Scientist: How does a binder grip a helical surface where small and nonpolar side chains lie among lysines and acidic residues? That is the problem posed by this site on phosphoribosyl-ATP pyrophosphatase from Pseudomonadota.

The target sequence is: MTSSNQTLERLAAVIESRKGGDPQASYVARLFHKGTDAILKKVGEEATETVMAAKDGDTAKIVYEVADLWFHSMVALAHFGLGPEQVLAELERREGLSGLEEFARRGAPAPAAGSDKEANTP

The starting minibinder, 77 residues long, is: GPETRSDRILRVQREVMLANGISEADFQIAAKFWRRADSDDETVPALTEAENRRGKRLFAQLLALLPIALVRALAAQ

In silico complex, binder last:
């Protein structure tokens, strides 16, 4: 278990613990209280801020805004009864048919579409 | 005075949406939905049922377009 995986798990647990909490005492509890549209508005705002930071070429701000985007995306996942593990599983599926073993065995990729031919992956 | 954070966000969202074939009229519906999404107050105009449904779809389109806009911005660096 990597340290980055543990960070996502800990964050997901904190976010989940705020469901049904006091909206006046917890920002995340307030988001859950407000519901889907408020949560998705935050996701859209942080995604837009990330685009703005990228257009400015400000690498530190890109990291800052991506972290905020990930945070609010995890709130959205929790609101729908999901967590980062479902997203990681989907990303692993997209890397190829069965992950690194197929990629390593061939040495030739199946970019994006599930066909294998290039060294690049999405 | 400088642009507020909300004004700057909406300006960028408009740019992204127009660049991807979403009309100005549709952007205005999406912006109306956006302003109502966190239930601020009565000074924000209410949406009709039809506007609300269309605004949700347009907002979903925006969310799908933002990762693409990000990739394009990073590639230009």

Colleague: It has to cover the nonpolar surface while accommodating the surrounding charges. All structures and binding effects here are computed, not measured. Each mutant is built on and compared with the baseline, the best design so far.

Scientist: Can you tell me whether W34Q+A37R damages the interface?

Colleague: Yes, binding is predicted to suffer. In the baseline, W34 on binder helix 2 lies against target K41, G44 and E45, and the loop residue A37 touches target D37 and K41. The mutant has no reliable bound arrangement. Losing the broad ring or placing a positive charge near K41 could be responsible.

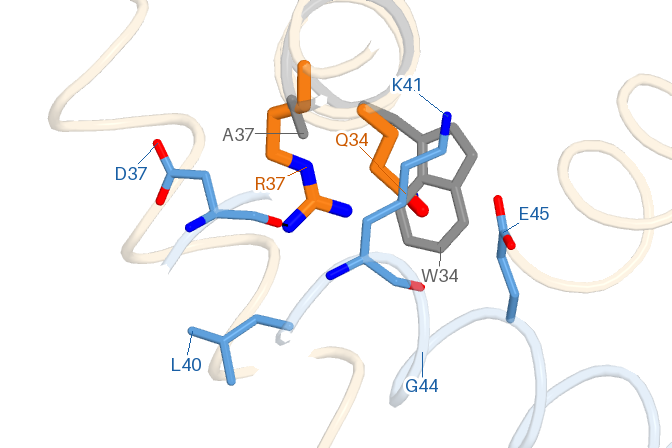
W34Q+A37R is shown with old side chains in gray, new ones in orange, and target D37, L40, K41, G44 and E45 in blue. Here and below, any dashes link polar atoms that lie close in one sampled model; the text follows the consensus of the predictions, so the two can differ.

Scientist: Is binding enhanced by V12Y+Q13T?

Colleague: No, predicted binding is greatly diminished. On binder helix 1, V12 rests on target T48 and M52, and Q13 hydrogen-bonds to T48. Tyrosine may be too bulky, or threonine too short to keep that bond, but the mutant's placement is too uncertain to tell.

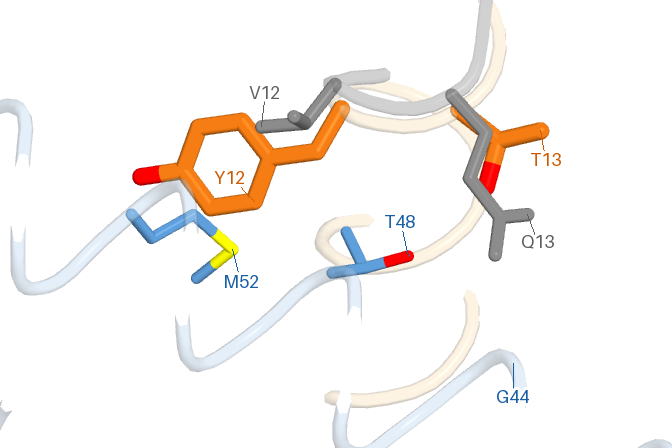
V12Y+Q13T is overlaid on the earlier design's pose, beside target G44, T48 and M52.

Scientist: Does R8I improve complementarity with the target?

Colleague: No, modelled binding is about the same. Isoleucine keeps this helix 1 position against target M52 but gives up the salt bridge to E49. Binder R5 also loses its bridges to target E45 and E46, so these charge pairs appear to add little.

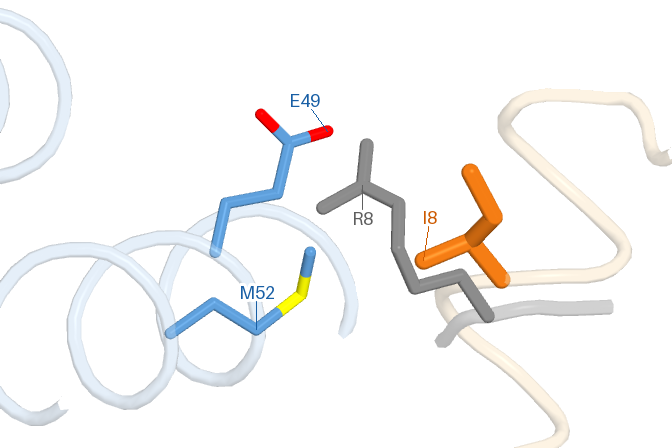
R8I is shown with target E49 and M52.

Scientist: Does L63H damage the interface?

Colleague: No, binding is expected to hold. L63 on binder helix 3 only grazes target G44. Histidine contacts L40, V43 and G44 and hydrogen-bonds to the backbone of L40 and G44. The cost of taking a polar ring out of water may cancel that gain.

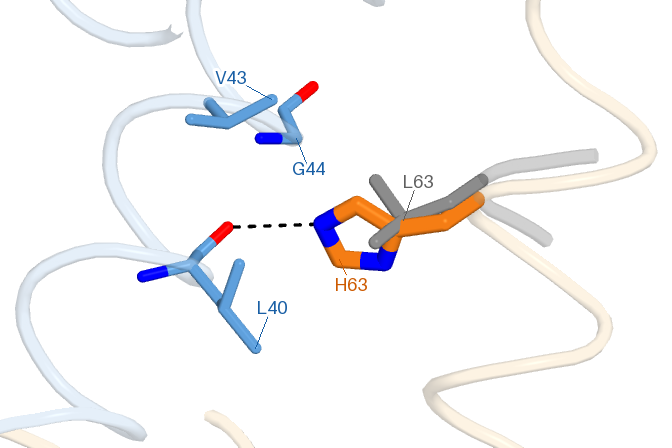
L63H appears beside target L40, V43 and G44.

Scientist: Is binding enhanced by I9S?

Colleague: No, it is predicted to fall sharply. I9 on binder helix 1 sits against target E45 and T48, and with serine there the complex has no dependable geometry. This single replacement suggests that nonpolar bulk matters even against polar residues, whose side chains also offer carbon surface.

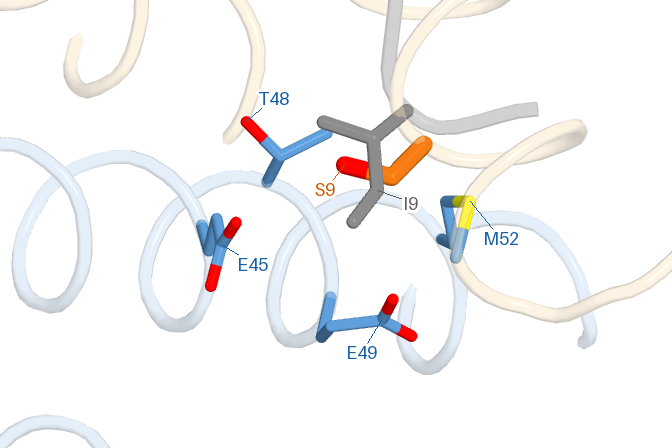
I9S is shown with target E45, T48, E49 and M52.

Scientist: Does F59W improve the fit?

Colleague: No, predicted binding is essentially unchanged. F59 on binder helix 3 covers target L40 and K41, and tryptophan also reaches G44. However, binder W34 loses contact with G44 and E45, and binder A37 with K41. The larger ring seems to trade one set of contacts for another.

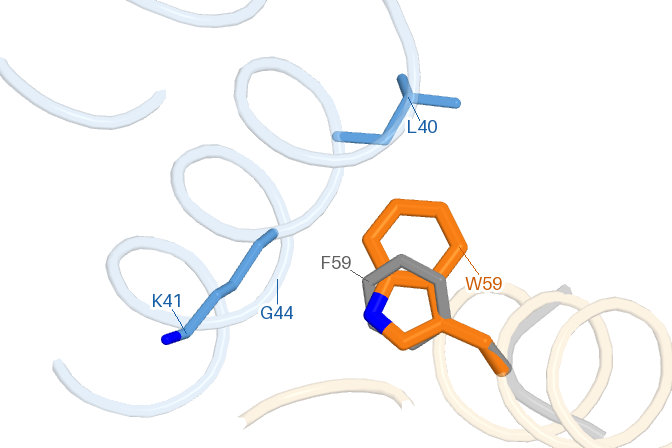
F59W appears with target L40, K41 and G44.

Scientist: Would L63K+A69K harm the interface?

Colleague: Yes, modelled binding suffers badly, leaving no clear docking position. Both replacements put charge on binder helix 3, facing uncharged surface: L63 is near target G44, and A69 touches V51. Burying lysine is probably costly, though either replacement could dominate.

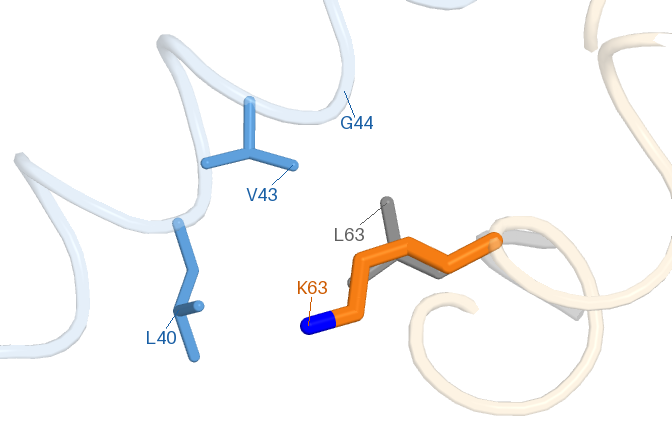
L63K is overlaid on the earlier design's pose, near target L40, V43 and G44.

Scientist: Does the V12L+F33R mutant bind more strongly?

Colleague: No, it is predicted to bind more weakly. Leucine enlarges the side chain facing target T48 and M52, while arginine replaces a helix 2 ring lying on target D37. Arginine could in principle pair with that aspartate, but the mutant's contacts are unresolved, so the cause stays open.

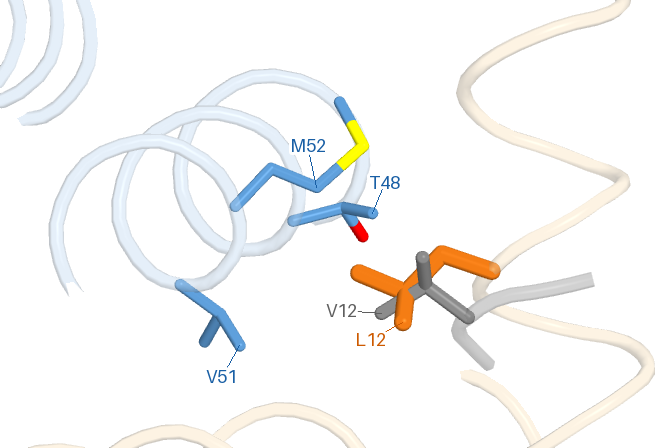
V12L is shown with target T48, V51 and M52.

Scientist: Does W34E+A73W improve complementarity?

Colleague: No, computed binding worsens greatly, with no trustworthy bound structure. Glutamate removes the ring covering target K41, G44 and E45 and may repel E45. On binder helix 3, tryptophan may crowd target A54 and K55, where A73 fits. The two effects can't be separated.

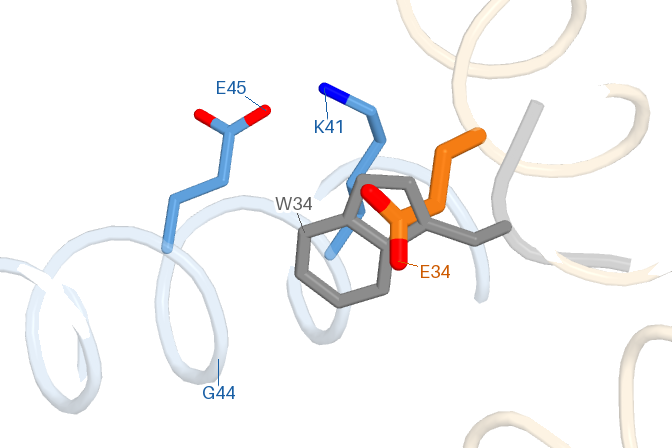
W34E appears beside target K41, G44 and E45.

Scientist: Can you tell me whether R5N+A37W weakens the interface?

Colleague: Binding is predicted to hold. On binder helix 1, N5 makes a hydrogen bond to target E49 in place of R5's salt bridges to E45, E46 and E49, and no longer puts a positive charge near K42. Binder W37 adds contact with target L40 and a hydrogen bond to D37, while binder F33 leaves D37. Gains and losses may balance.

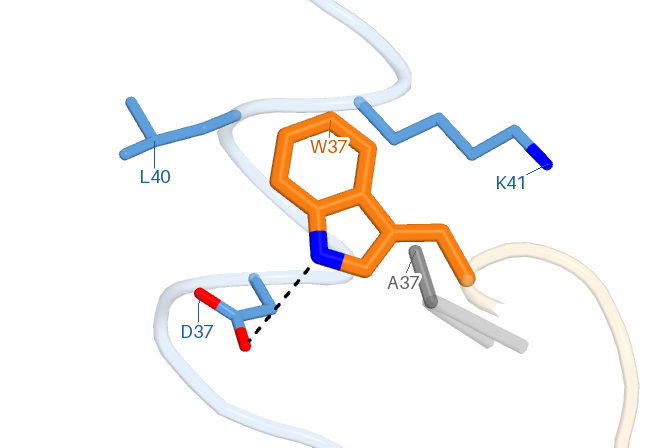
A37W is shown with target D37, L40 and K41.

Scientist: Is binding enhanced by L70F?

Colleague: Yes, predicted binding is greatly enhanced, and this mutant replaces the starting design as the baseline. L70 on binder helix 3 touches target T50 and V51. Phenylalanine keeps both and extends to A54 and I62, probably filling this largely nonpolar patch more completely. Elsewhere, binder Q77 gains contact with target G57, and binder R8 loses its bridge to E49.

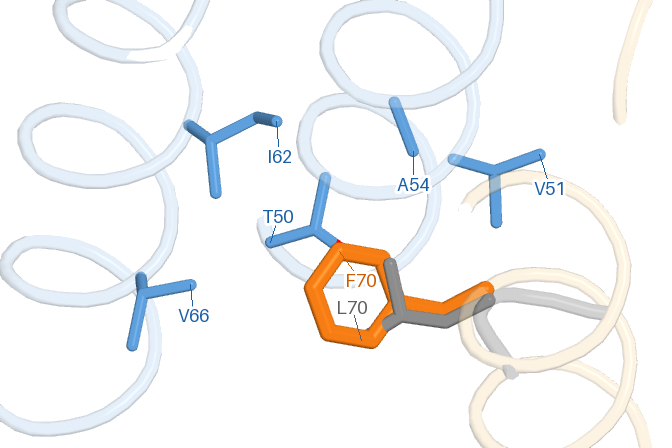
L70F appears with target T50, V51, A54, I62 and V66.

Scientist: Does D38G+N52Y improve complementarity?

Colleague: Yes, modelled binding improves, and both replacements join L70F in the baseline. In the binder loop, glycine keeps a backbone hydrogen bond to target K34 but sheds aspartate's contact with A38 and salt bridge to K41. Binder W34 also slips off target G44. On helix 3, N52 has no consistent partner, whereas tyrosine leans on target D37 and hydrogen-bonds to it. That longer reach may help, but this pair alone can't assign credit.

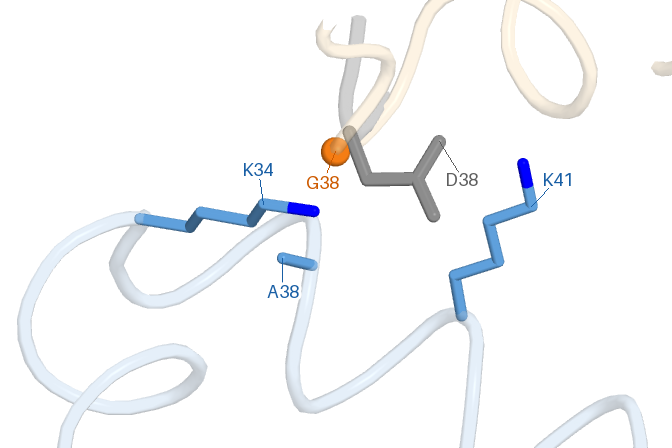
D38G is shown with target K34, A38 and K41.

Scientist: Does V12T damage the interface?

Colleague: No, binding is expected to hold. Threonine keeps valine's contacts with target T48 and M52 and adds V51, while binder I9 picks up target E49. Its similar branched shape probably lets it stand in for valine despite the hydroxyl.

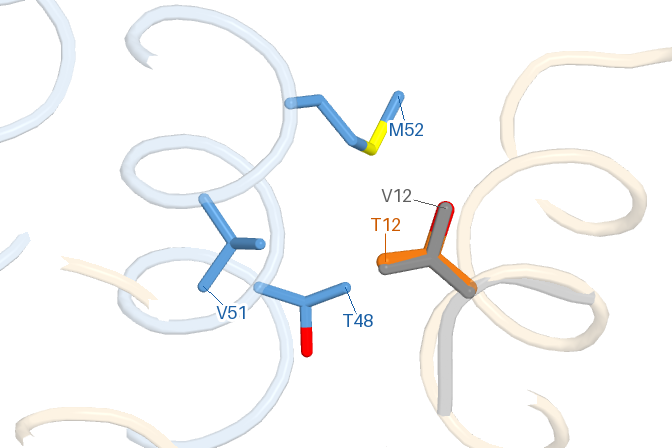
V12T appears beside target T48, V51 and M52.

Scientist: Is binding enhanced by G38P+K56L?

Colleague: No, it is predicted to drop steeply. Proline touches target D37, A38 and K41 but loses the backbone hydrogen bond to K34, and leucine removes the salt bridge from K56 on binder helix 3 to D37. Despite some added packing along that helix, binder E15 loses its bridge to target K55, F33 its contact with D37, and A37 its backbone bond to K41. Proline, rigid and lacking an amide hydrogen, may distort the loop.

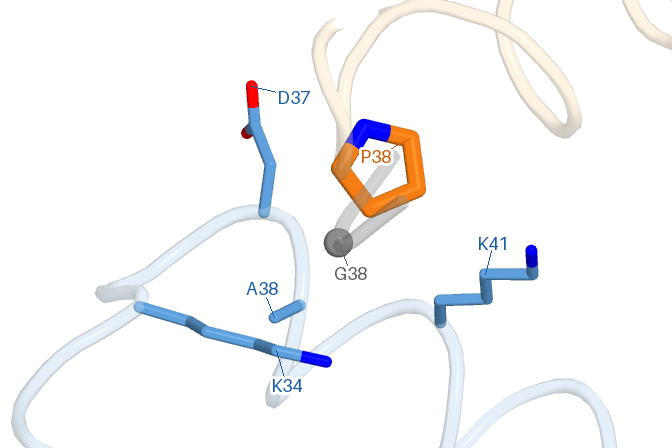
G38P is shown with target K34, D37, A38 and K41.

Scientist: Does V12M improve the fit?

Colleague: No, computed binding stays about level. Methionine extends the contact from target T48 and M52 to V51 and K55, but binder R8 leaves M52 and binder E15 loses its bridge to K55. The flexible chain seems to fit at its neighbours' expense.

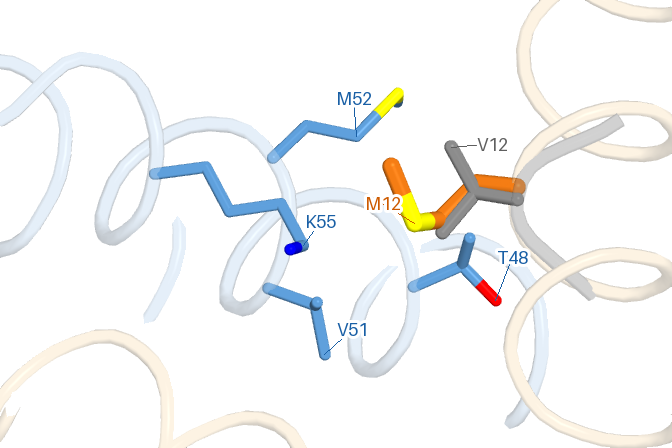
V12M appears with target T48, V51, M52 and K55.

Scientist: Would G38D+S39A harm the interface?

Colleague: No, predicted binding holds, and the baseline keeps G38 and S39. Aspartate regains contact with target A38 and the bridge to K41, but sits near the like charge of E45. Binder W34 returns to target G44, while A37 loses its backbone bond to K41. Neither residue at loop position 39 engages the target steadily. This hints that Y52 drives the gain from D38G+N52Y, although S39A prevents a clean comparison.

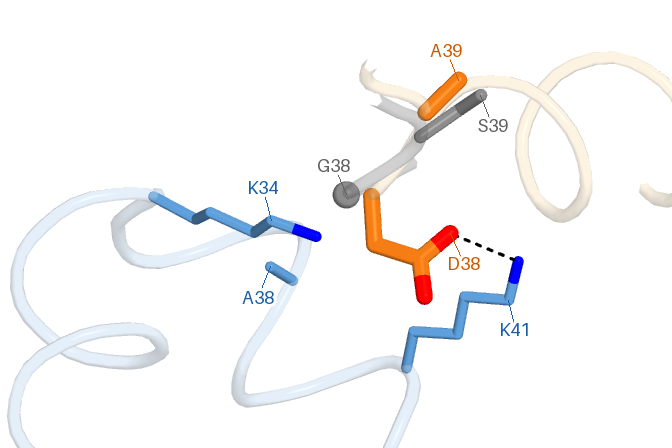
G38D+S39A is shown with target K34, A38 and K41.

Scientist: Does the L66S+A73Y mutant bind more strongly?

Colleague: No, it is predicted to bind far more weakly, and its position on the target is uncertain. On binder helix 3, L66 covers target G44 and A47, and A73 meets A54 and K55. Serine may leave a gap over those small residues, while tyrosine may lack room. Either could explain the loss.

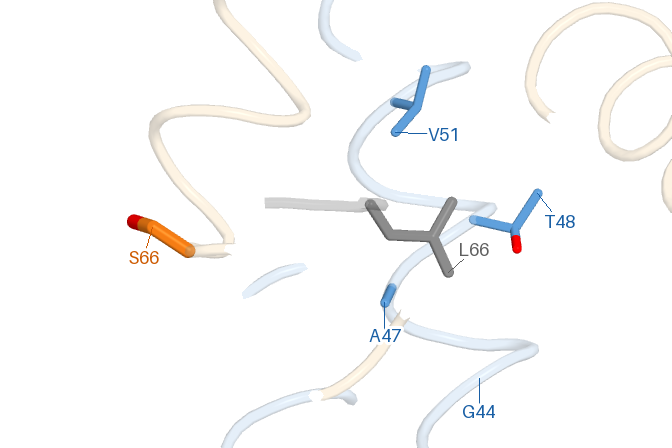
L66S is overlaid on the earlier design's pose, with target G44, A47, T48 and V51.

Scientist: Does K56L alone improve complementarity?

Colleague: No, modelled binding worsens. Leucine loses the salt bridge to target D37 and finds no lasting partner. Binder W34 and F59 gain contact with target G44, and L66 with T48, while F59 leaves K41. This repacking apparently can't replace the charge pair. The loss is smaller than with G38P+K56L, suggesting that proline adds harm of its own.

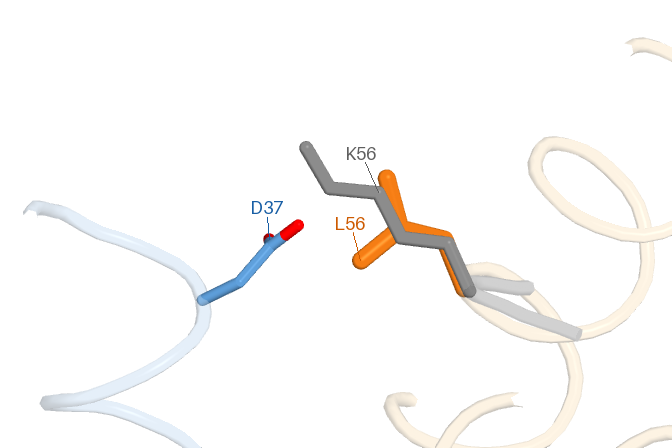
K56L appears beside target D37.

Scientist: Which design ranks best overall?

Colleague: The one carrying D38G+N52Y+L70F, which is predicted to bind far better than the start and has a confidently modelled interface.

Its sequence is: GPETRSDRILRVQREVMLANGISEADFQIAAKFWRRAGSDDETVPALTEAEYRRGKRLFAQLLALLPIAFVRALAAQ

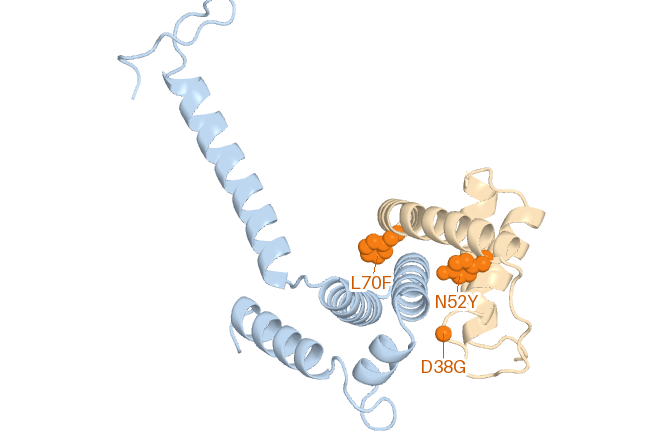
The whole final complex shows the target in pale blue and the binder in pale orange, with D38G, N52Y and L70F as orange spheres.

Scientist: So what does this target want from a binder?

Colleague: The predictions favor nonpolar packing with well-placed polar partners. The clearest preferences are an aromatic F70 against target T50, V51, A54 and I62, a hydrophobic I9 against E45 and T48, and a positive K56 paired with D37. Combined replacements give less direct support for binder Y52 hydrogen-bonding to target D37, the W34 ring over K41, Q13 bonding to T48, nonpolar L66 over G44 and A47, and small residues at binder positions 69 and 73.

The predictions argue against serine at binder position 9, leucine at 56, probably proline at 38, and possibly lysines at 63 and 69 or large rings at 73. Position 12 accepts valine, threonine or methionine, and the salt bridges from binder R5 and R8 look dispensable. Extra contacts, as with W59 or M12, bring no predicted benefit when neighbouring residues lose theirs.